# Nanobody variants against chicken RecQ-mediated genome instability protein 2

Target, RecQ-mediated genome instability protein 2 (Gallus gallus): MAGEAASPPLKVLAAQLRAAGRGAGGTWRLSRTETGRAPLCLRAVWMQGTVLQVERGGGGSARLRDGSGHFTVLGVEDVPRGRPCLSAGKYVMVMGMVRACSPEPVLRAIKMTDLSENPVHEEMWGLEVEELHRVIP

Starting nanobody, numbered sequentially: DVQLVESGGGLVQAGGSLRLSCAASGFTSDTYIFYWGRQAPGKGREWVSGIAVSSGRTAYASSVKGRFTISRDNAKNTLYLQMNNLKPEDTALYYCARRDLSTPFTAYWGQGTQVTVSS

Predicted complex (target, then binder):
Amino acid sequence: MAGEAASPPLKVLAAQLRAAGRGAGGTWRLSRTETGRAPLCLRAVWMQGTVLQVERGGGGSARLRDGSGHFTVLGVEDVPRGRPCLSAGKYVMVMGMVRACSPEPVLRAIKMTDLSENPVHEEMWGLEVEELHRVIP
Amino acid sequence: DVQLVESGGGLVQAGGSLRLSCAASGFTSDTYIFYWGRQAPGKGREWVSGIAVSSGRTAYASSVKGRFTISRDNAKNTLYLQMNNLKPEDTALYYCARRDLSTPFTAYWGQGTQVTVSS
């Protein structure tokens, strides 16, 4: 559906993705009716989480958890800096394309970065996502 | 040309108080989070407190909650950290930082101000 401008990757929590609705053209949208703002379009997203489980082969996958829930990331062995992230207990940032939202969100990885060395990232992530959703048009 | 300049550090006895300031300049957007971090000698960085500029929401590390208060004066573009009931383990270089909401990794930080708490 050609009716929406492309937007930069959106920072989101797992629970927000899980609650996303389908829009026209097969896109996912995050409702913001509580603030009266237009829904946010979910194509490319940034997510952070702790790696719980890694499956090797076939491009690899990892299951992660943020403070709000679980999500799965596909293609983790094939992206830049993905391999250093592939250990249970690592705290990582993922940029990816949304492939599914429920019952558990699934992303196809585009970028990954190990954030484990600076705990500020994890401590601030929820506050950061919440604030972003309140300020973007 | 983003600058963050901390001040207000010094030597204080346990149980005392200090107020740190962070003057911010060179910013063209208000869509960010300010935070204070600290680093004791030979240790890693520790997050202390953050404030979301637009909503005013704050968060604190458990080790400082109830003793420290983060605040901001929007008119002066200045971030504050009020530190009460200081303990020797609060001794560290305290730095302020800004994280842009629109990027995953962009952060700016200052050089820091030393806080030393004597027993």

All structures and binding outcomes were computed predictions, not measurements.

## Variant 1: Ser30, Ala33, Leu105

Serine in place of Asp30, alanine in place of Ile33 and leucine in place of Phe105 on the binder raised predicted binding over the starting design. Ala33 gave up packing against target Met124, Leu127 and Glu128, while Leu105 kept target Met93 and Leu115 but lost Thr113. Position 30 made no lasting contact. Smaller side chains may have let the binder settle differently, as its Ser54 gained a hydrogen bond to target Glu131. This variant became the reference, the best design so far.

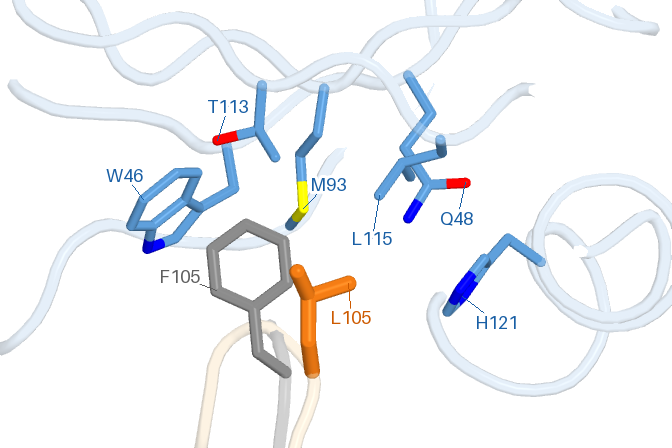
Leucine (orange) in place of Phe105 (gray), with target residues including Met93, Thr113 and Leu115 (blue). Throughout, dashed lines are the polar contacts of just the one model drawn; the discussion ignores those that don't recur across predictions.

## Variant 2: Trp50, Gln103, Trp105

Taken together, tryptophan in place of Gly50, glutamine in place of Thr103 and tryptophan in place of Leu105 appeared neutral for predicted binding. Trp50 added packing against target Met124, Leu127 and Glu131, while Trp105 traded target Met93 and Leu115 for Trp46, perhaps offsetting the gain. Gln103 preserved a backbone hydrogen bond to target Lys11. The reference stood.

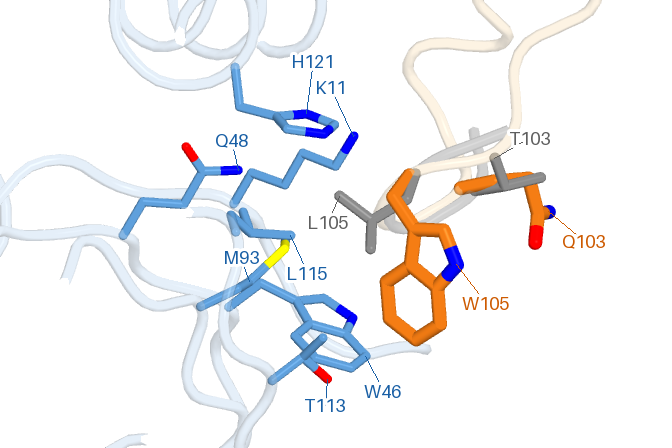
Tryptophan in place of Leu105 and glutamine in place of Thr103, with target Lys11, Trp46 and Met93.

## Variant 3: Met52, Lys57

By the model's reckoning, methionine in place of Ala52 and lysine in place of Arg57 gave about as good a binder as the reference. Met52 reached beyond target Glu131 to Leu127 and Glu128, and Lys57 kept the salt bridge to target Glu130. However, binder Ser54 lost a hydrogen bond to target Glu131. The edits were set aside.

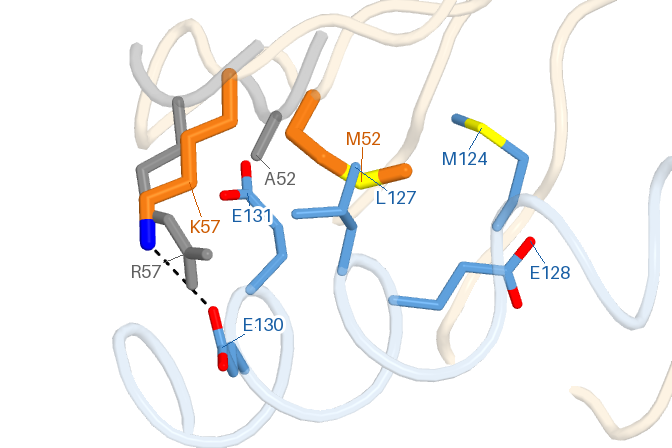
Methionine in place of Ala52 and lysine in place of Arg57, with target Leu127, Glu128 and Glu130.

## Variant 4: His54, Lys57

Carrying histidine in place of Ser54 and lysine in place of Arg57, the nanobody was predicted to bind much as before. His54 retained both hydrogen bonds to target Glu131 and added packing there and on Val135, but Lys57 formed no salt bridge to target Glu130. The reference was unchanged.

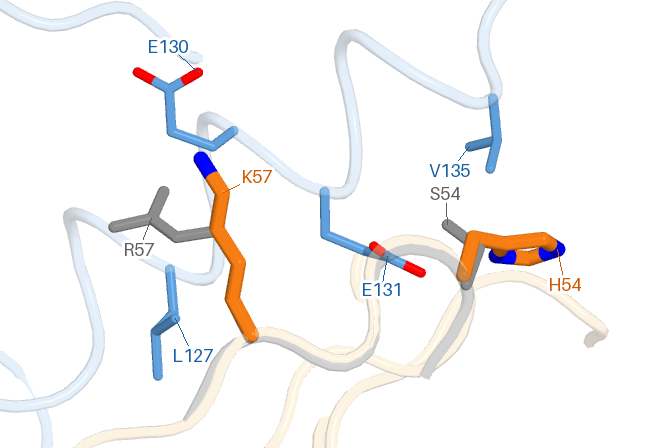
Histidine in place of Ser54 and lysine in place of Arg57, with target Glu130, Glu131 and Val135.

## Variant 5: Gly53, Thr55, Gln99

Glycine in place of Val53, threonine in place of Ser55 and glutamine in place of Arg99 were expected to leave the nanobody binding far less tightly. Neutral Gln99 lost the salt bridge to target Glu128, a plausible cause, and glycine may have loosened CDR2 despite its new backbone hydrogen bond to target Glu131. The variant was dropped.

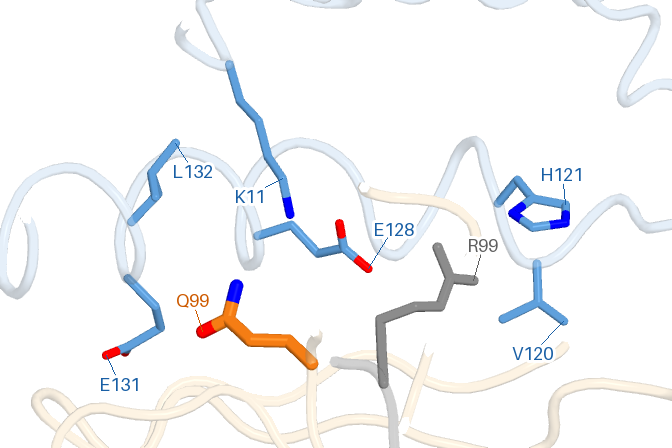
Glutamine in place of Arg99, with target Lys11 and Glu128.

## Variant 6: Lys57, Gln99, Ala101

Lysine in place of Arg57, glutamine in place of Arg99 and alanine in place of Leu101 sent predicted binding far below the reference, which was retained. The salt bridges to target Glu128 and Glu130 both disappeared, although Gln99 hydrogen-bonded to the former. The short Ala101 also lost leucine's packing against target Glu128.

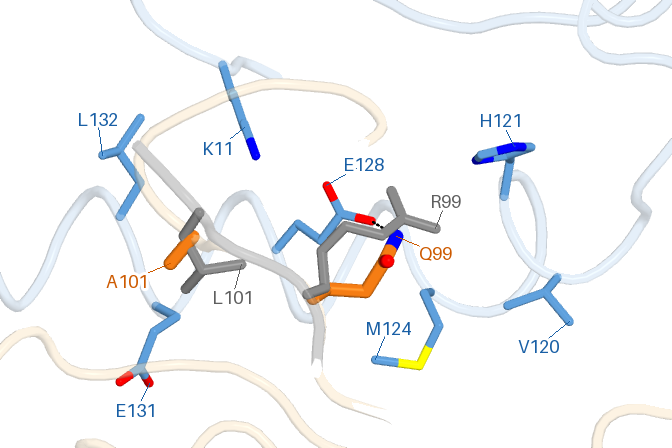
Alanine in place of Leu101 and glutamine in place of Arg99, with target Lys11, Glu128 and Glu131.

## Variant 7: Lys57, Ala58, Glu101

As a set, lysine in place of Arg57, alanine in place of Thr58 and glutamate in place of Leu101 appeared to disfavor predicted binding strongly. Leucine had rested against target Glu128 and Glu131; Glu101 lost that packing, plausibly through charge repulsion. Lys57 kept the salt bridge, and position 58 stayed off the interface. The reference remained.

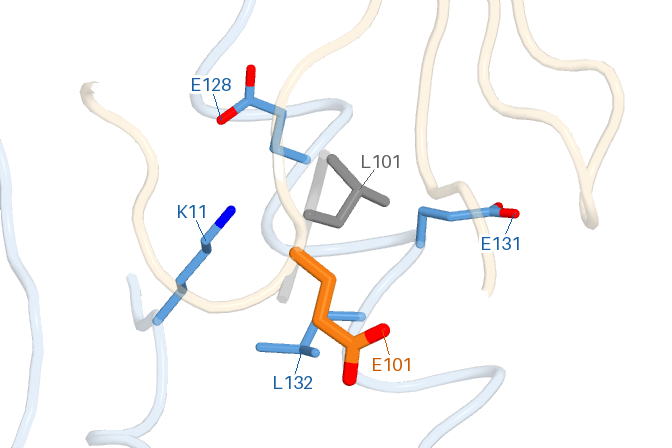
Glutamate in place of Leu101, with target Lys11, Glu128 and Glu131.

## Variant 8: Thr55, Ala58

In the model, threonine in place of Ser55 and alanine in place of Thr58 produced a binder about equal to the reference. Position 55 exchanged its backbone hydrogen bond to target Glu131 for packing against Arg134, while Ala58 made no persistent contact. The variant was not adopted.

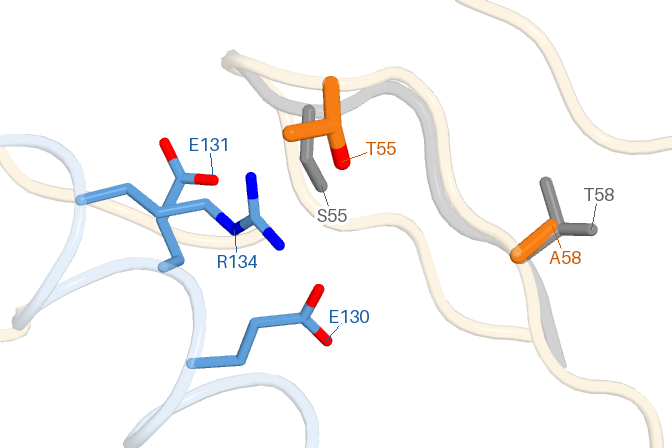
Threonine in place of Ser55 and alanine in place of Thr58, with target Glu131 and Arg134.

## Variant 9: Gly55, Thr101

With glycine in place of Ser55 and threonine in place of Leu101, the nanobody was predicted to bind far less readily. Gly55 lost its hold on target Glu131, the smaller, polar Thr101 only grazed target Lys11 and Glu131, and the binder shifted position. Two anchors may have weakened at once. Neither edit was kept.

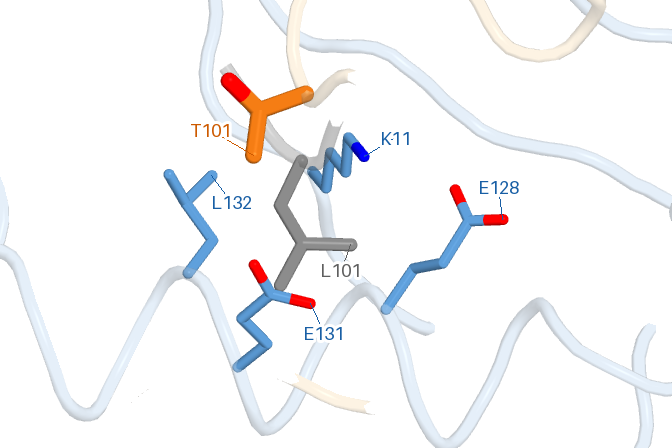
Threonine in place of Leu101, with target Lys11, Glu128 and Glu131.

## Variant 10: Ala53, Val54, Glu101

Alanine in place of Val53, valine in place of Ser54 and glutamate in place of Leu101 left modelled binding much weaker. Val54 packed against target Glu131 and Val135. Binder Glu101 formed a salt bridge with target Lys11 but lay close to Glu128, whose like charge may have outweighed that gain. The reference stood.

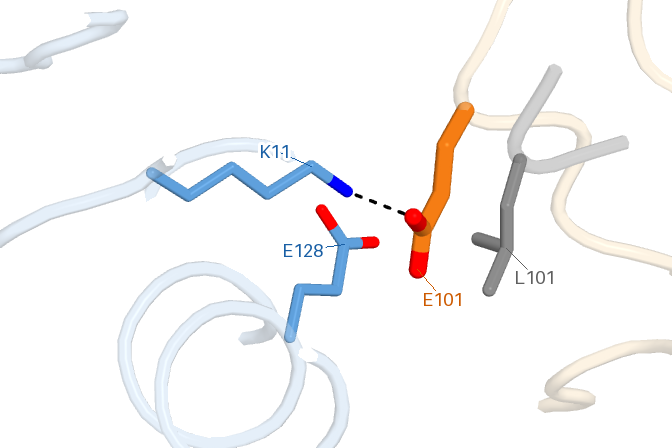
Glutamate in place of Leu101, with target Lys11 and Glu128 and the old binder overlaid on the new pose.

## Variant 11: Val54, Thr55, Lys57

Valine in place of Ser54, threonine in place of Ser55 and lysine in place of Arg57 moved predicted binding slightly up. Val54 lost serine's side-chain hydrogen bond to target Glu131 but packed against it and Val135. Thr55 supplied a replacement bond and touched target Glu130 and Arg134, while Lys57 preserved the salt bridge. This variant became the reference.

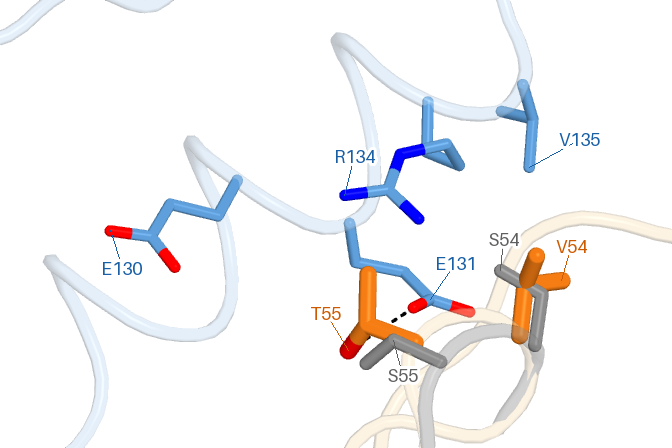
Valine in place of Ser54 and threonine in place of Ser55, with target Glu130, Glu131, Arg134 and Val135.

## Variant 12: Ala53, Glu100, Trp107

In combination, alanine in place of Val53, glutamate in place of Asp100 and tryptophan in place of Ala107 appeared highly unfavorable for predicted binding and were discarded. Ala53 kept its backbone bond to target Glu131, position 100 remained without steady contact, and Trp107 gained packing against target Val120 and His121. The contacts did not explain the decline.

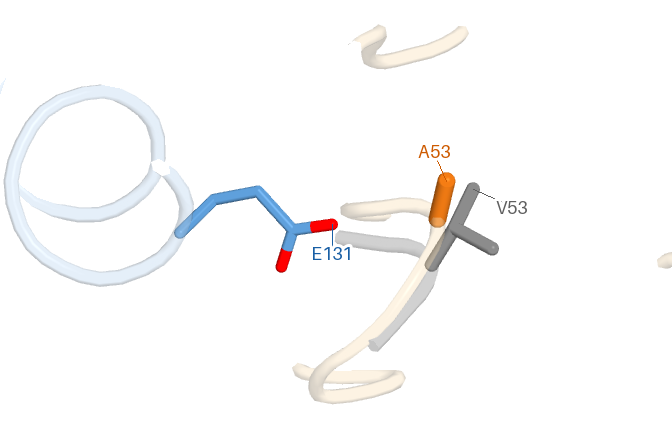
Alanine in place of Val53, with target Glu131.

## Variant 13: Ala53, Ala58, Glu101

By the model's estimate, alanine in place of Val53, alanine in place of Thr58 and glutamate in place of Leu101 made a far weaker binder than the reference. The alanines changed few contacts, but Glu101 lost leucine's hold on target Lys11, Glu128 and Glu131, again suggesting repulsion by the acidic helix. The variant was dropped.

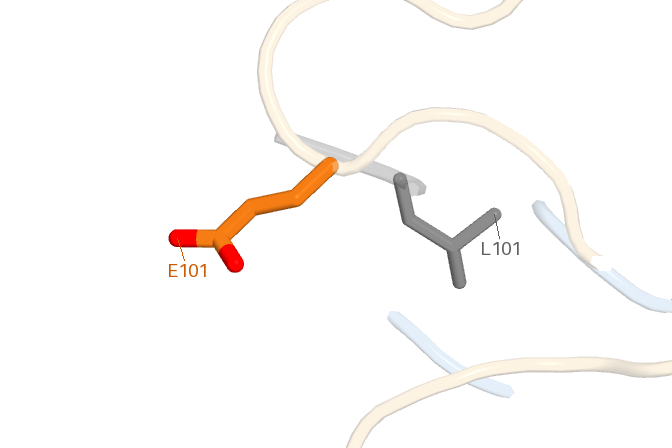
Glutamate in place of Leu101, with the old binder overlaid on the new pose and no target residue near enough to draw.

## Variant 14: Leu35, Met57, His99

Given leucine in place of Tyr35, methionine in place of Lys57 and histidine in place of Arg99, the nanobody was predicted to bind less readily. Leu35 still met target Val120 and Met124. However, the salt bridges to target Glu130 and Glu128 gave way to packing by Met57 and a hydrogen bond from His99, suggesting that positive charge mattered. The reference was retained.

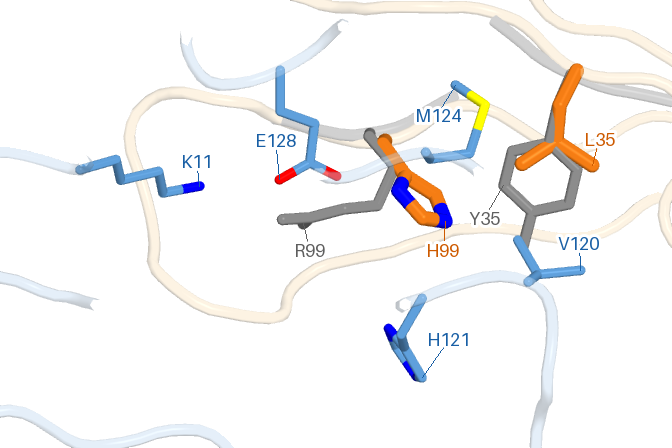
Histidine in place of Arg99 and leucine in place of Tyr35, with target Val120, Met124 and Glu128.

## Variant 15: Met52, Ala58

Methionine in place of Ala52 and alanine in place of Thr58 were expected to leave the nanobody binding more tightly. The long, flexible Met52 extended packing from target Glu131 to Leu127 and Glu128, whereas Ala58 merely brushed target Leu127. Each edit had appeared in a neutral variant, so the benefit may have depended on their pairing or the remodelled CDR2. This variant became the reference.

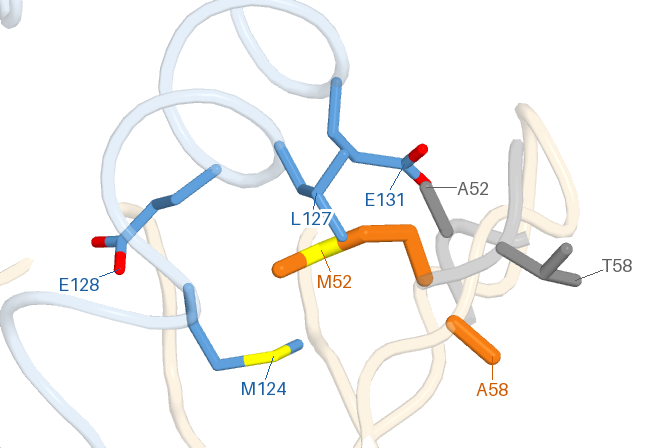
Methionine in place of Ala52 and alanine in place of Thr58, with target Leu127, Glu128 and Glu131.

## Variant 16: Arg52, Asn57, Thr99

Arginine in place of Met52, asparagine in place of Lys57 and threonine in place of Arg99 brought predicted binding sharply down. The edits removed methionine's packing surface and the charged partners of target Glu130 and Glu128. The binder could not be placed reliably, so its new contacts were unknown. None was kept.

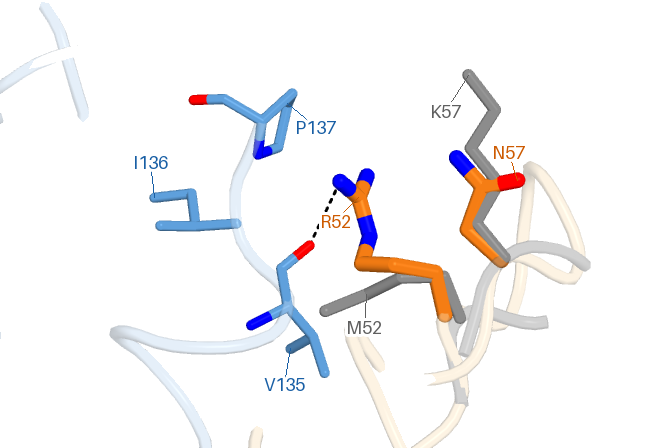
Arginine in place of Met52 and asparagine in place of Lys57, with target Val135, Ile136 and Pro137 and the old binder overlaid on the new pose.

## Final design and interface preferences

Variant 15 was the best overall, with a confidently modelled interface and far better predicted binding than the start.

Final sequence: DVQLVESGGGLVQAGGSLRLSCAASGFTSSTYAFYWGRQAPGKGREWVSGIMVVTGKAAYASSVKGRFTISRDNAKNTLYLQMNNLKPEDTALYYCARRDLSTPLTAYWGQGTQVTVSS

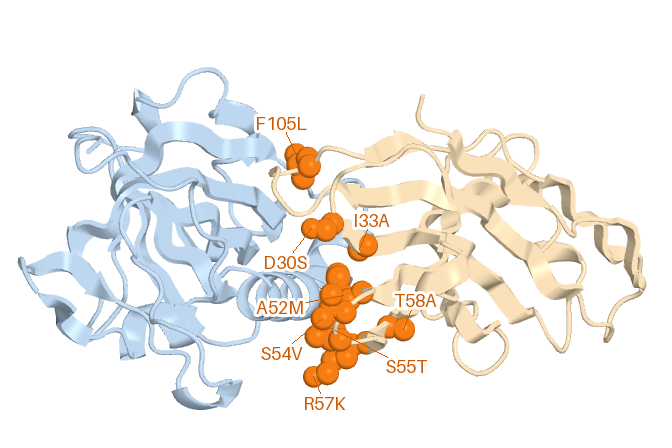
The final complex, with the target pale blue, the binder pale orange and side chains differing from the start as orange spheres.

The predictions favored positive charge facing the target's acidic helix, with binder Arg99 at target Glu128 and lysine or arginine at position 57 near target Glu130. They also favored packing by binder Met52, Val54 and Leu101 around target Glu131, which CDR2 residues 53–55 hydrogen-bonded. Binder Tyr35 and Trp47 covered target Val120 and Met124, while nonpolar Pro104 and Leu105 together covered target Trp46, Met93 and Leu115. Backbone bonds from binder positions 101 and 103 held target Lys11.

The predictions argued against replacing binder Arg99, shrinking Val53, or putting small, polar or acidic residues at position 101, although none of these edits was tested alone.